# Tuning a nanobody against a large polyvalent protein associated domain-containing protein

Target sequence: MGGEGRMKYKCIKEMCLPKCDGDGFEIPNEYGFVTVGSIWERDDGTSFIGGDVHLDSLNDDSDFGWLEMPLEDLRENFVLIE

Starting nanobody: QVQLQESGGGLVQPGGSLRLSCSASGSILDFPLMGWYRQALGKQRELVANIFIGGRANYIDSVKGRFTISRDNAKNMVYLQMNSLKPEDTAVYFCNAVRPTPDNPFSIDYYWGQGTQVTVSS

Here is the predicted structure of the unmutated complex.
């Protein structure tokens, strides 16, 4: 795991997603927004081929600390910036 | 599929107040996020305030403390109470509803009203 090799992404399409508690369960009627321009870092230390990607927030005011999604949704909603 | 109709706009002096209303043709419980945007002449449409289905609201800095968004889920209404109005608040105000697309939760559908004019002039 190389610390300087982590990929960073910028959100280019807004998303409105359910919020989850600390155990990963959706909280009824609680939603958050992923804003255009928000910055995220892919965690390659836990990623292997065939699964969802994991993104950690690099934003001070994000509704989400992390996101997980299929690779195709990463490609649709984000652009690689480094 | 939802239709949104704004009302309550008009001409008001600086320091005055207006209350905008947005009536939805169906249940707003289908829309986790609703809000108000505005567009001044020659400018891009900008967010003013939004409110989640659970009641959490957000405001842009220029309206904090002066505007209050609320939603009445039972009546399918969203409101924007606008106090201490300034000339820079002059714009067409649009009601907005947002939901995840049915087949892709990482995409969203937007629905817009036709807008109501607010003019703040001495």
């Amino acid at each position: 795991m190389g610390g300087e090799g982590r990929m960073k992404y910028k959100c280019i399409k807004e998303m409105c997603l359910p919020k989850c508690d600390g155990d990963g369960f959706e909280i009824p009627n609680e939603y958050g927004f992923v804003t255009v321009g928000s910055i995220w870092e892919r965690d390659d230390g836990t990623s292997f081929i065939g699964g969802d990607v994991h993104l950690d927030s690099l934003n001070d005011d994000s509704d989400f600390g992390w996101l997980e999604m299929p690779l195709e949704d990463l490609r649709e909603n984000f652009v690689l910036i480094e | 599929q939802v239709q949104l109709q704004e009302s309550g706009g008009g001409l008001v002096q600086p320091g005055g107040s207006l209350r905008l209303s947005c009536s939805a043709s169906g249940s707003i419980l289908d829309f986790p996020l609703m809000g108000w945007y505005r567009q001044a002449l020659g400018k891009q449409r900008e967010l003013v305030a939004n409110i989640f289905i659970g009641g959490r609201a957000n405001y842009i800095d220029s309206v904090k403390g002066r505007f209050t968004i609320s939603r009445d889920n039972a009546k399918n209404m969203v409101y924007l109470q606008m106090n201490s109005l300034k000339p820079e608040d002059t714009a067409v105000y649009f009601c907005n509803a947002v939901r995840p697309t049915p087949d892709n939760p990482f995409s969203i559908d937007y629905y817009w009203g036709q807008g109501t004019q607010v003019t703040v002039s001495s």

The site centres on the target's strand residues M15–L17, Y31–F33 and E68–P70, with loop and helix residues around them. The nanobody's CDR1 and CDR2 meet the Y31–F33 stretch, while CDR3 covers target E14–L17, M69, P70 and D73.

All structures and binding outcomes here are computed predictions, not measurements. Each round changes the baseline, the best design so far. Numbering is sequential along each chain, not an antibody scheme.

## Round 1: P105I+I108L

Problem: Would this variant be predicted to lose grip on the target?

Solution: No, its predicted grip tightens, and both changes enter the baseline. Binder P105 only grazes target C16 and L17, whereas I105 packs against L17. Binder L108 keeps isoleucine's contacts with target E14, M15 and C16, and binder Y110 adds packing against target E14. Fuller hydrophobic contact may explain the gain.

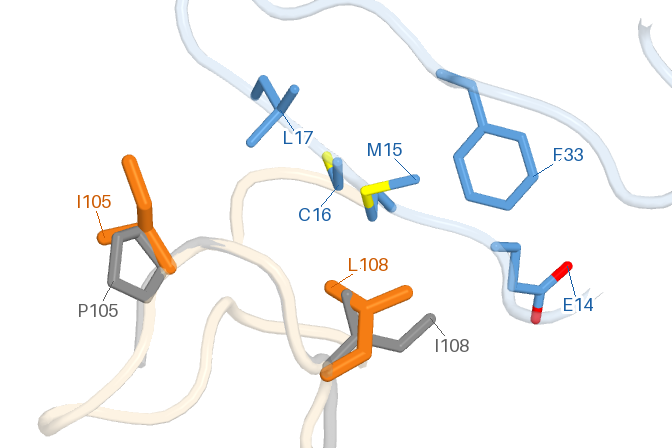
P105I+I108L near target E14–L17 and F33, with old side chains gray, new ones orange and target residues blue. Only one of the repeated predictions is pictured each time, with dashes for its possible hydrogen bonds; only those that persist from model to model count as bonds in the text.

## Round 2: L108D+Y110W

Problem: Is this variant a poorer predicted binder than the baseline?

Solution: Yes, far poorer, with no reliable pose. Aspartate replaces the leucine lying against target E14–C16, and could repel E14. Tryptophan removes the tyrosine that hydrogen-bonds to that glutamate. Either change could be responsible.

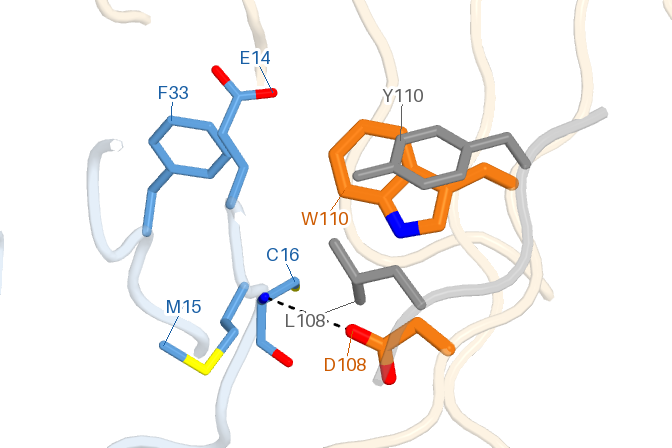
L108D+Y110W near target E14, M15, C16 and F33.

## Round 3: F106L+Y110H

Problem: Could these changes weaken the modelled interaction?

Solution: Yes, they likely weaken it greatly, and the binder's placement becomes uncertain. Binder F106 spans target M15, L17, M69, P70 and D73, a largely hydrophobic patch that leucine may fill less well. Histidine may also fall short of target E14.

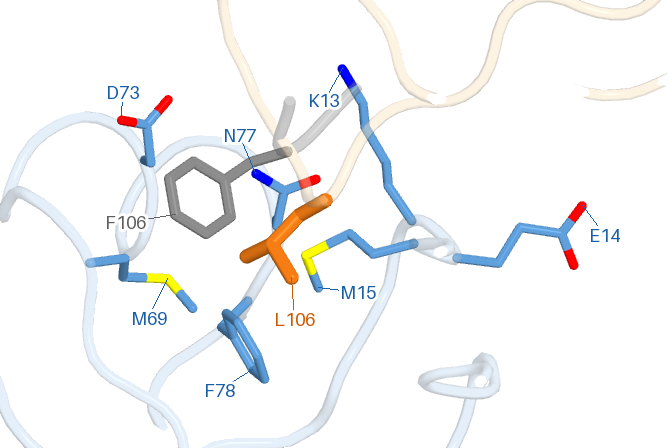
F106L, overlaid on the earlier pose, near target M15, M69 and D73.

## Round 4: V98I

Problem: Would this variant's predicted grip loosen?

Solution: No, it tightens, and I98 joins the baseline. Neither valine nor isoleucine at this CDR3 position touches the target steadily, so contacts do not explain the gain.

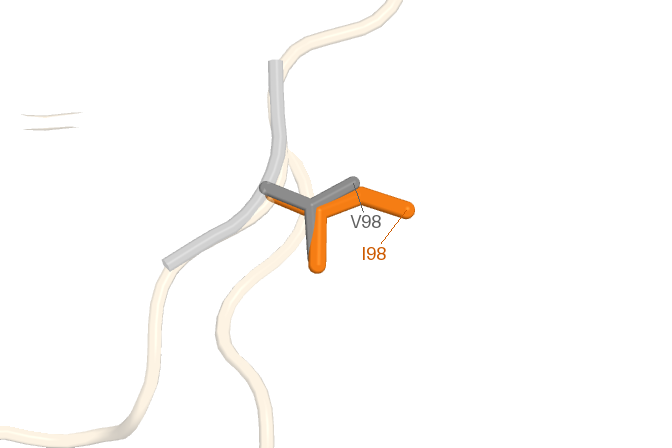
V98I, with no target residue close enough to draw.

## Round 5: F52R+L108V

Problem: Is this variant expected to bind more poorly than the baseline?

Solution: Yes, much more poorly, and no dependable pose emerges. A charged arginine replaces the CDR2 ring resting on target Y31 and G32, while valine shortens the side chain against target E14–C16. Both plausibly cost packing.

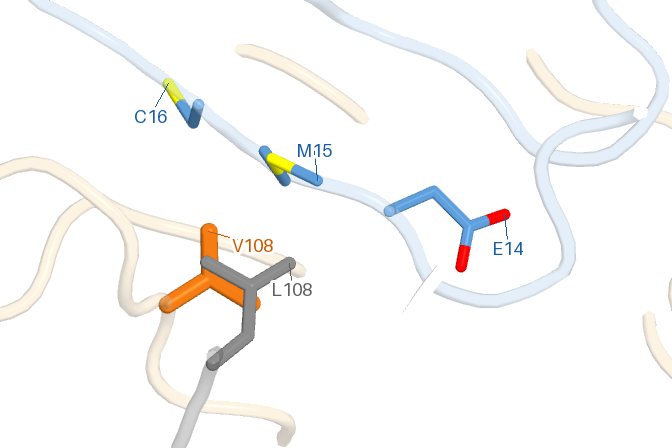
L108V near target E14, M15 and C16.

## Round 6: D30E+S107N

Problem: Could this pair weaken predicted binding?

Solution: Unlikely; it should strengthen it, and both changes enter the baseline. Binder S107 has no steady partner, but the longer asparagine hydrogen-bonds to target K13. Binder position 30 makes no lasting contact before or after. The new bond is a plausible cause, though neither change is tried alone.

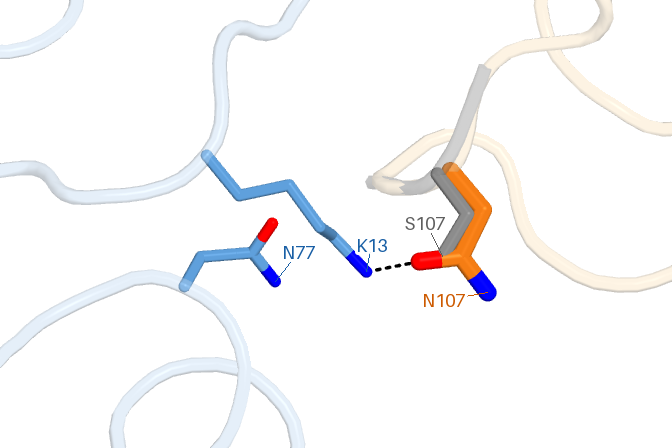
S107N near target K13 and N77.

## Round 7: N104L+F106W

Problem: Would this variant lose grip in the model?

Solution: Yes, its predicted grip loosens sharply, leaving the pose unresolved. Binder N104 hydrogen-bonds to target D73, which a leucine side chain cannot do. Tryptophan may also fit poorly on the patch around target M15 and M69.

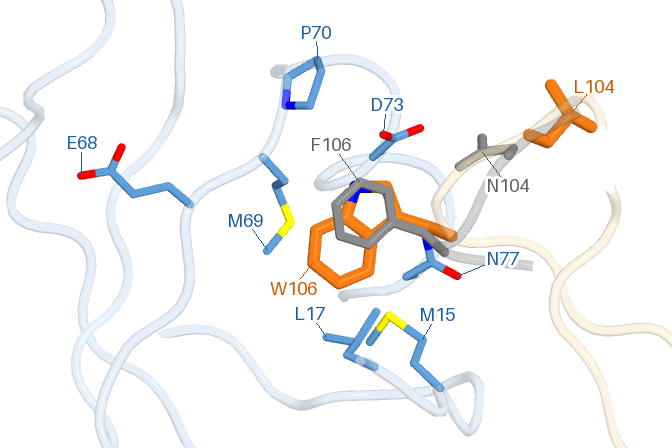
N104L+F106W near target M15, L17, M69, P70 and D73.

## Round 8: L33I+I105V

Problem: Is this a poorer predicted binder than the baseline?

Solution: Yes, it is poorer. Binder I33 keeps leucine's contact with target F33 and, along with binder P32, now touches target C16. Binder V105 still packs against target L17. However, binder N107 loses its bond to target K13, which may outweigh the added packing.

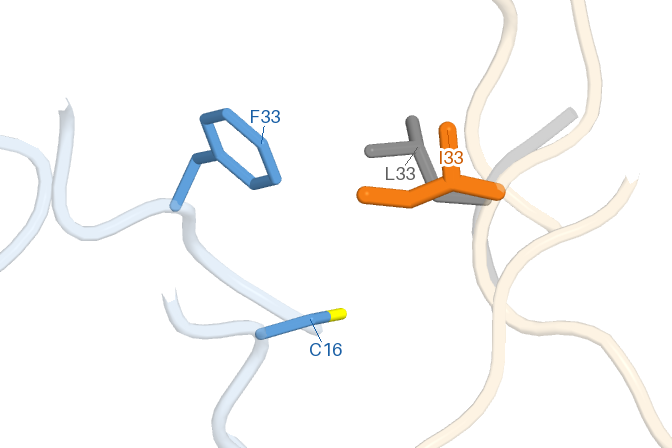
L33I near target C16 and F33.

## Round 9: P100E+F106M

Problem: Could these changes weaken the computed interaction?

Solution: Yes, probably severely, and no trustworthy pose remains. Binder P100 only brushes target C16, but its rigidity may help shape CDR3. Methionine, although hydrophobic, lacks the flat ring that binder F106 lays against target M15, L17 and M69.

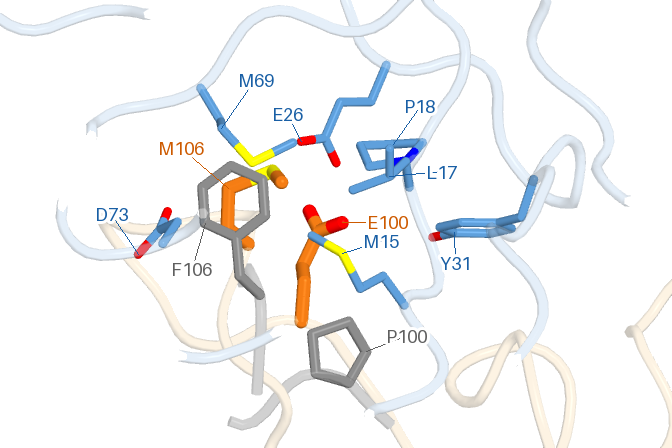
P100E+F106M near target M15, L17, Y31 and M69.

## Round 10: F52G

Problem: Would this variant be expected to lose grip?

Solution: Yes, its predicted grip loosens drastically, and the model cannot place it with confidence. Glycine removes the ring that packs against target Y31 and G32. This lone change suggests that binder F52 is an anchor.

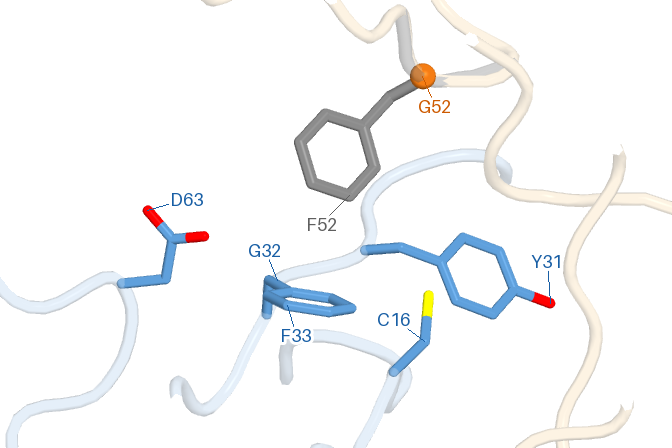
F52G, overlaid on the earlier pose, near target Y31, G32 and F33.

## Round 11: F31Y+N107G

Problem: Is this variant predicted to bind less well than the baseline?

Solution: Yes, far less well, with no settled pose. Glycine removes the amide that bonds to target K13 and may make CDR3 floppier. Binder F31 has no steady target contact, so any effect of the added hydroxyl may be indirect.

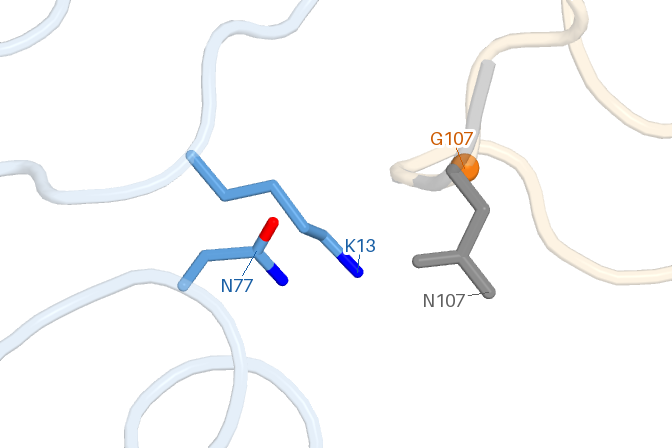
N107G, overlaid on the earlier pose, near target K13 and N77.

## Round 12: L33W+F52Y

Problem: Could this pair weaken the modelled interaction?

Solution: Yes, it likely weakens it greatly. Binder W33 extends from target F33 to C16 and G32. Binder Y52 keeps packing on target Y31 and hydrogen-bonds to the backbone of target N29 and Y31, but leaves G32. Binder P32 gains target C16, and binder Y37 gains target E14.

Meanwhile, binder I53 loses target N29 and Y31, and binder I105 loses target L17. The bulkier residues seem to shift the binder away from established packing.

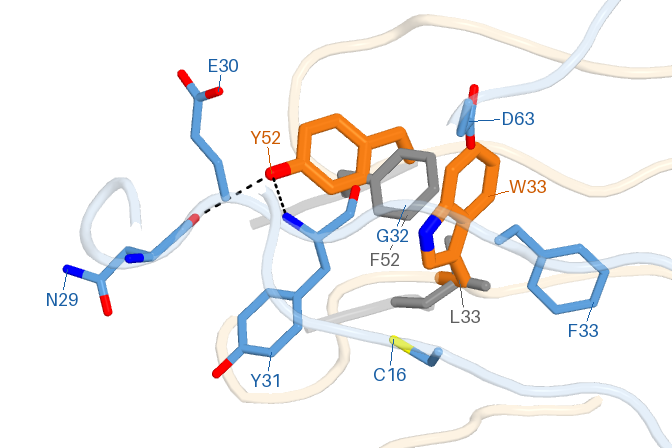
L33W+F52Y near target C16, N29 and Y31–F33.

## Round 13: I53H+F106Q

Problem: Would this variant's modelled grip loosen?

Solution: Yes, by a wide margin, and its pose is uncertain. Binder I53 packs against target N29 and Y31, and binder F106 covers the patch around target M15 and M69. Both replacements are more polar and probably suit these surfaces less.

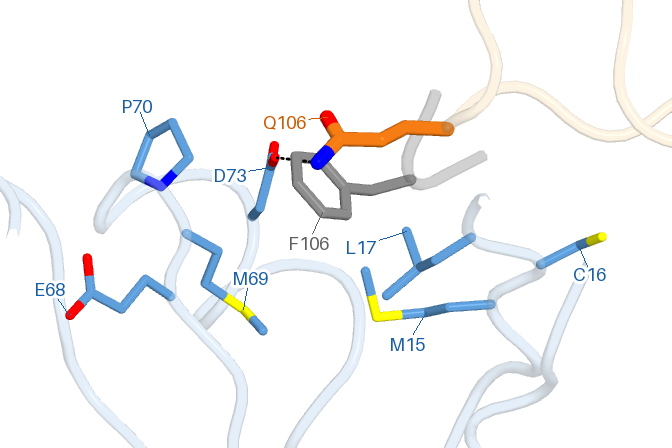
F106Q near target M15, L17, M69, P70 and D73.

## Round 14: P32V+R56L

Problem: Is this a poorer binder than the baseline in the prediction?

Solution: Yes, a poorer one. Binder V32 keeps proline's contact with target Y31. Binder L56 loses arginine's salt bridge to target D63 and hydrogen bond to the target Y31 backbone, which may matter more than relieving repulsion from target K19. Binder F52 also trades target G32 for F33, and binder N107 releases target K13.

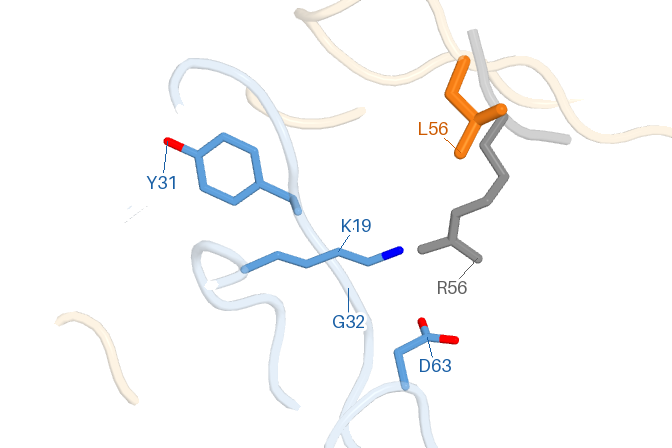
R56L near target K19, Y31, G32 and D63.

## Round 15: L33G+F106Y

Problem: Could these changes weaken predicted binding?

Solution: Yes, most likely by a lot. Binder Y106 keeps phenylalanine's contacts and adds a hydrogen bond to the target E68 backbone. Binder G33 loses target F33, which binder N50 and F52 now touch; F52 also reaches target C16. In CDR3, I105 loses target L17, N107 loses target K13, and Y110 stops packing on target E14. The gap left by leucine may drive this rearrangement.

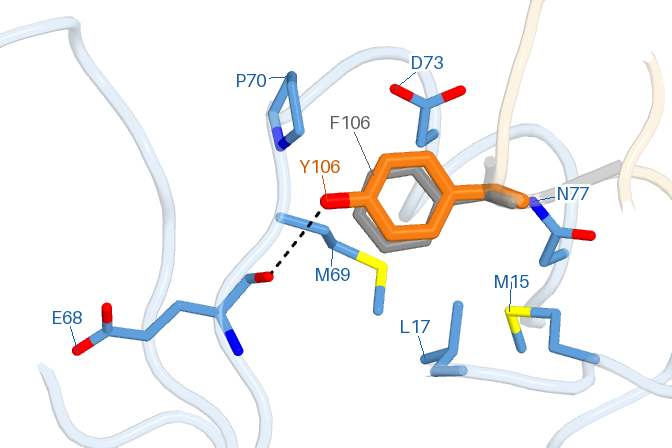
F106Y near target M15, L17, E68–P70 and D73.

## Round 16: P32Y+Y110Q

Problem: Would this variant be predicted to lose grip?

Solution: Yes, heavily, and no convincing pose is found. Tyrosine may crowd the spot where binder P32 meets target Y31. Glutamine can hydrogen-bond but lacks the ring that binder Y110 packs against target E14.

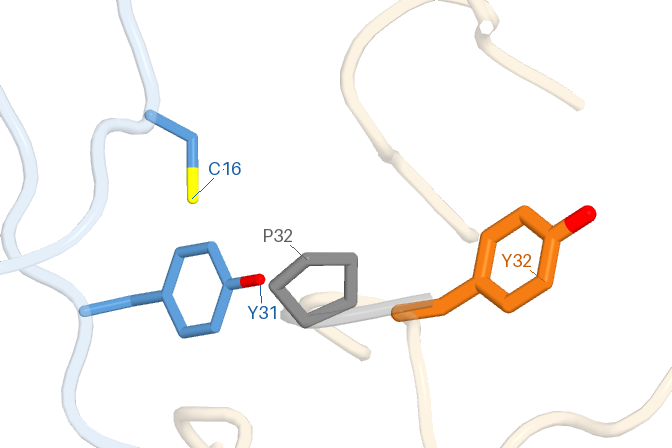
P32Y, overlaid on the earlier pose, near target C16 and Y31.

## Round 17: N104D

Problem: Is this variant a poorer predicted binder than the baseline?

Solution: Yes, far poorer. Asparagine donates a hydrogen bond to target D73, whereas aspartate places a negative charge near target D73 and E76. The shape hardly changes, so repulsion and the lost bond are the likely causes.

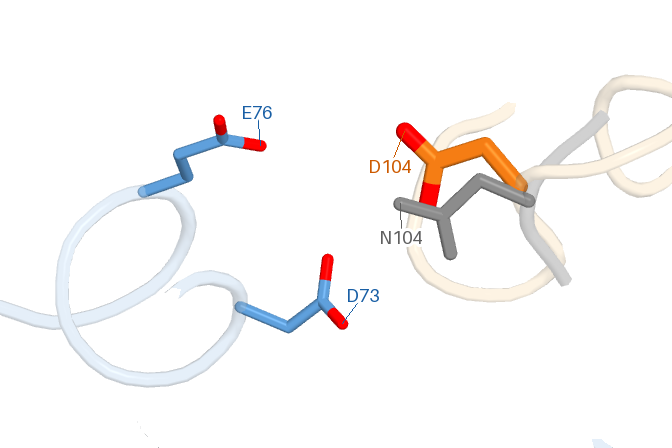
N104D near target D73 and E76.

## What this target wants

The best design carries D30E+V98I+P105I+S107N+I108L. It is predicted to bind far better than the starting nanobody, with a confidently modelled interface.

Final sequence: QVQLQESGGGLVQPGGSLRLSCSASGSILEFPLMGWYRQALGKQRELVANIFIGGRANYIDSVKGRFTISRDNAKNMVYLQMNSLKPEDTAVYFCNAIRPTPDNIFNLDYYWGQGTQVTVSS

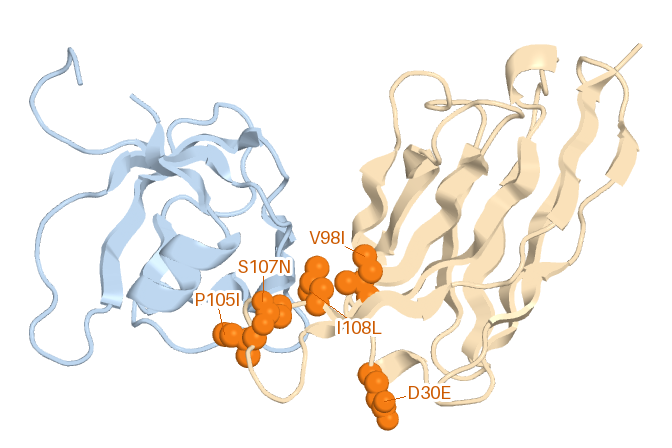
The final complex, with the target pale blue, the binder pale orange and side chains that differ from the start as orange spheres.

The predictions favor hydrophobic packing in CDR3: F106 on the patch around target M15 and M69, I105 on target L17, and L108 along target E14–C16. Every variant replacing F106 fares far worse, though each carries a second change. Across target Y31–F33, they favor binder P32, L33, F52 and I53, with the clearest evidence for F52.

Around this packing, they favor matched polar partners: binder N104 for target D73, N107 for target K13, Y110 for target E14, and R56 for target D63. Binder I98 helps without steady contact.

They disfavor an acid at binder position 104, stripping the ring from position 52, and new contacts gained at the expense of established ones.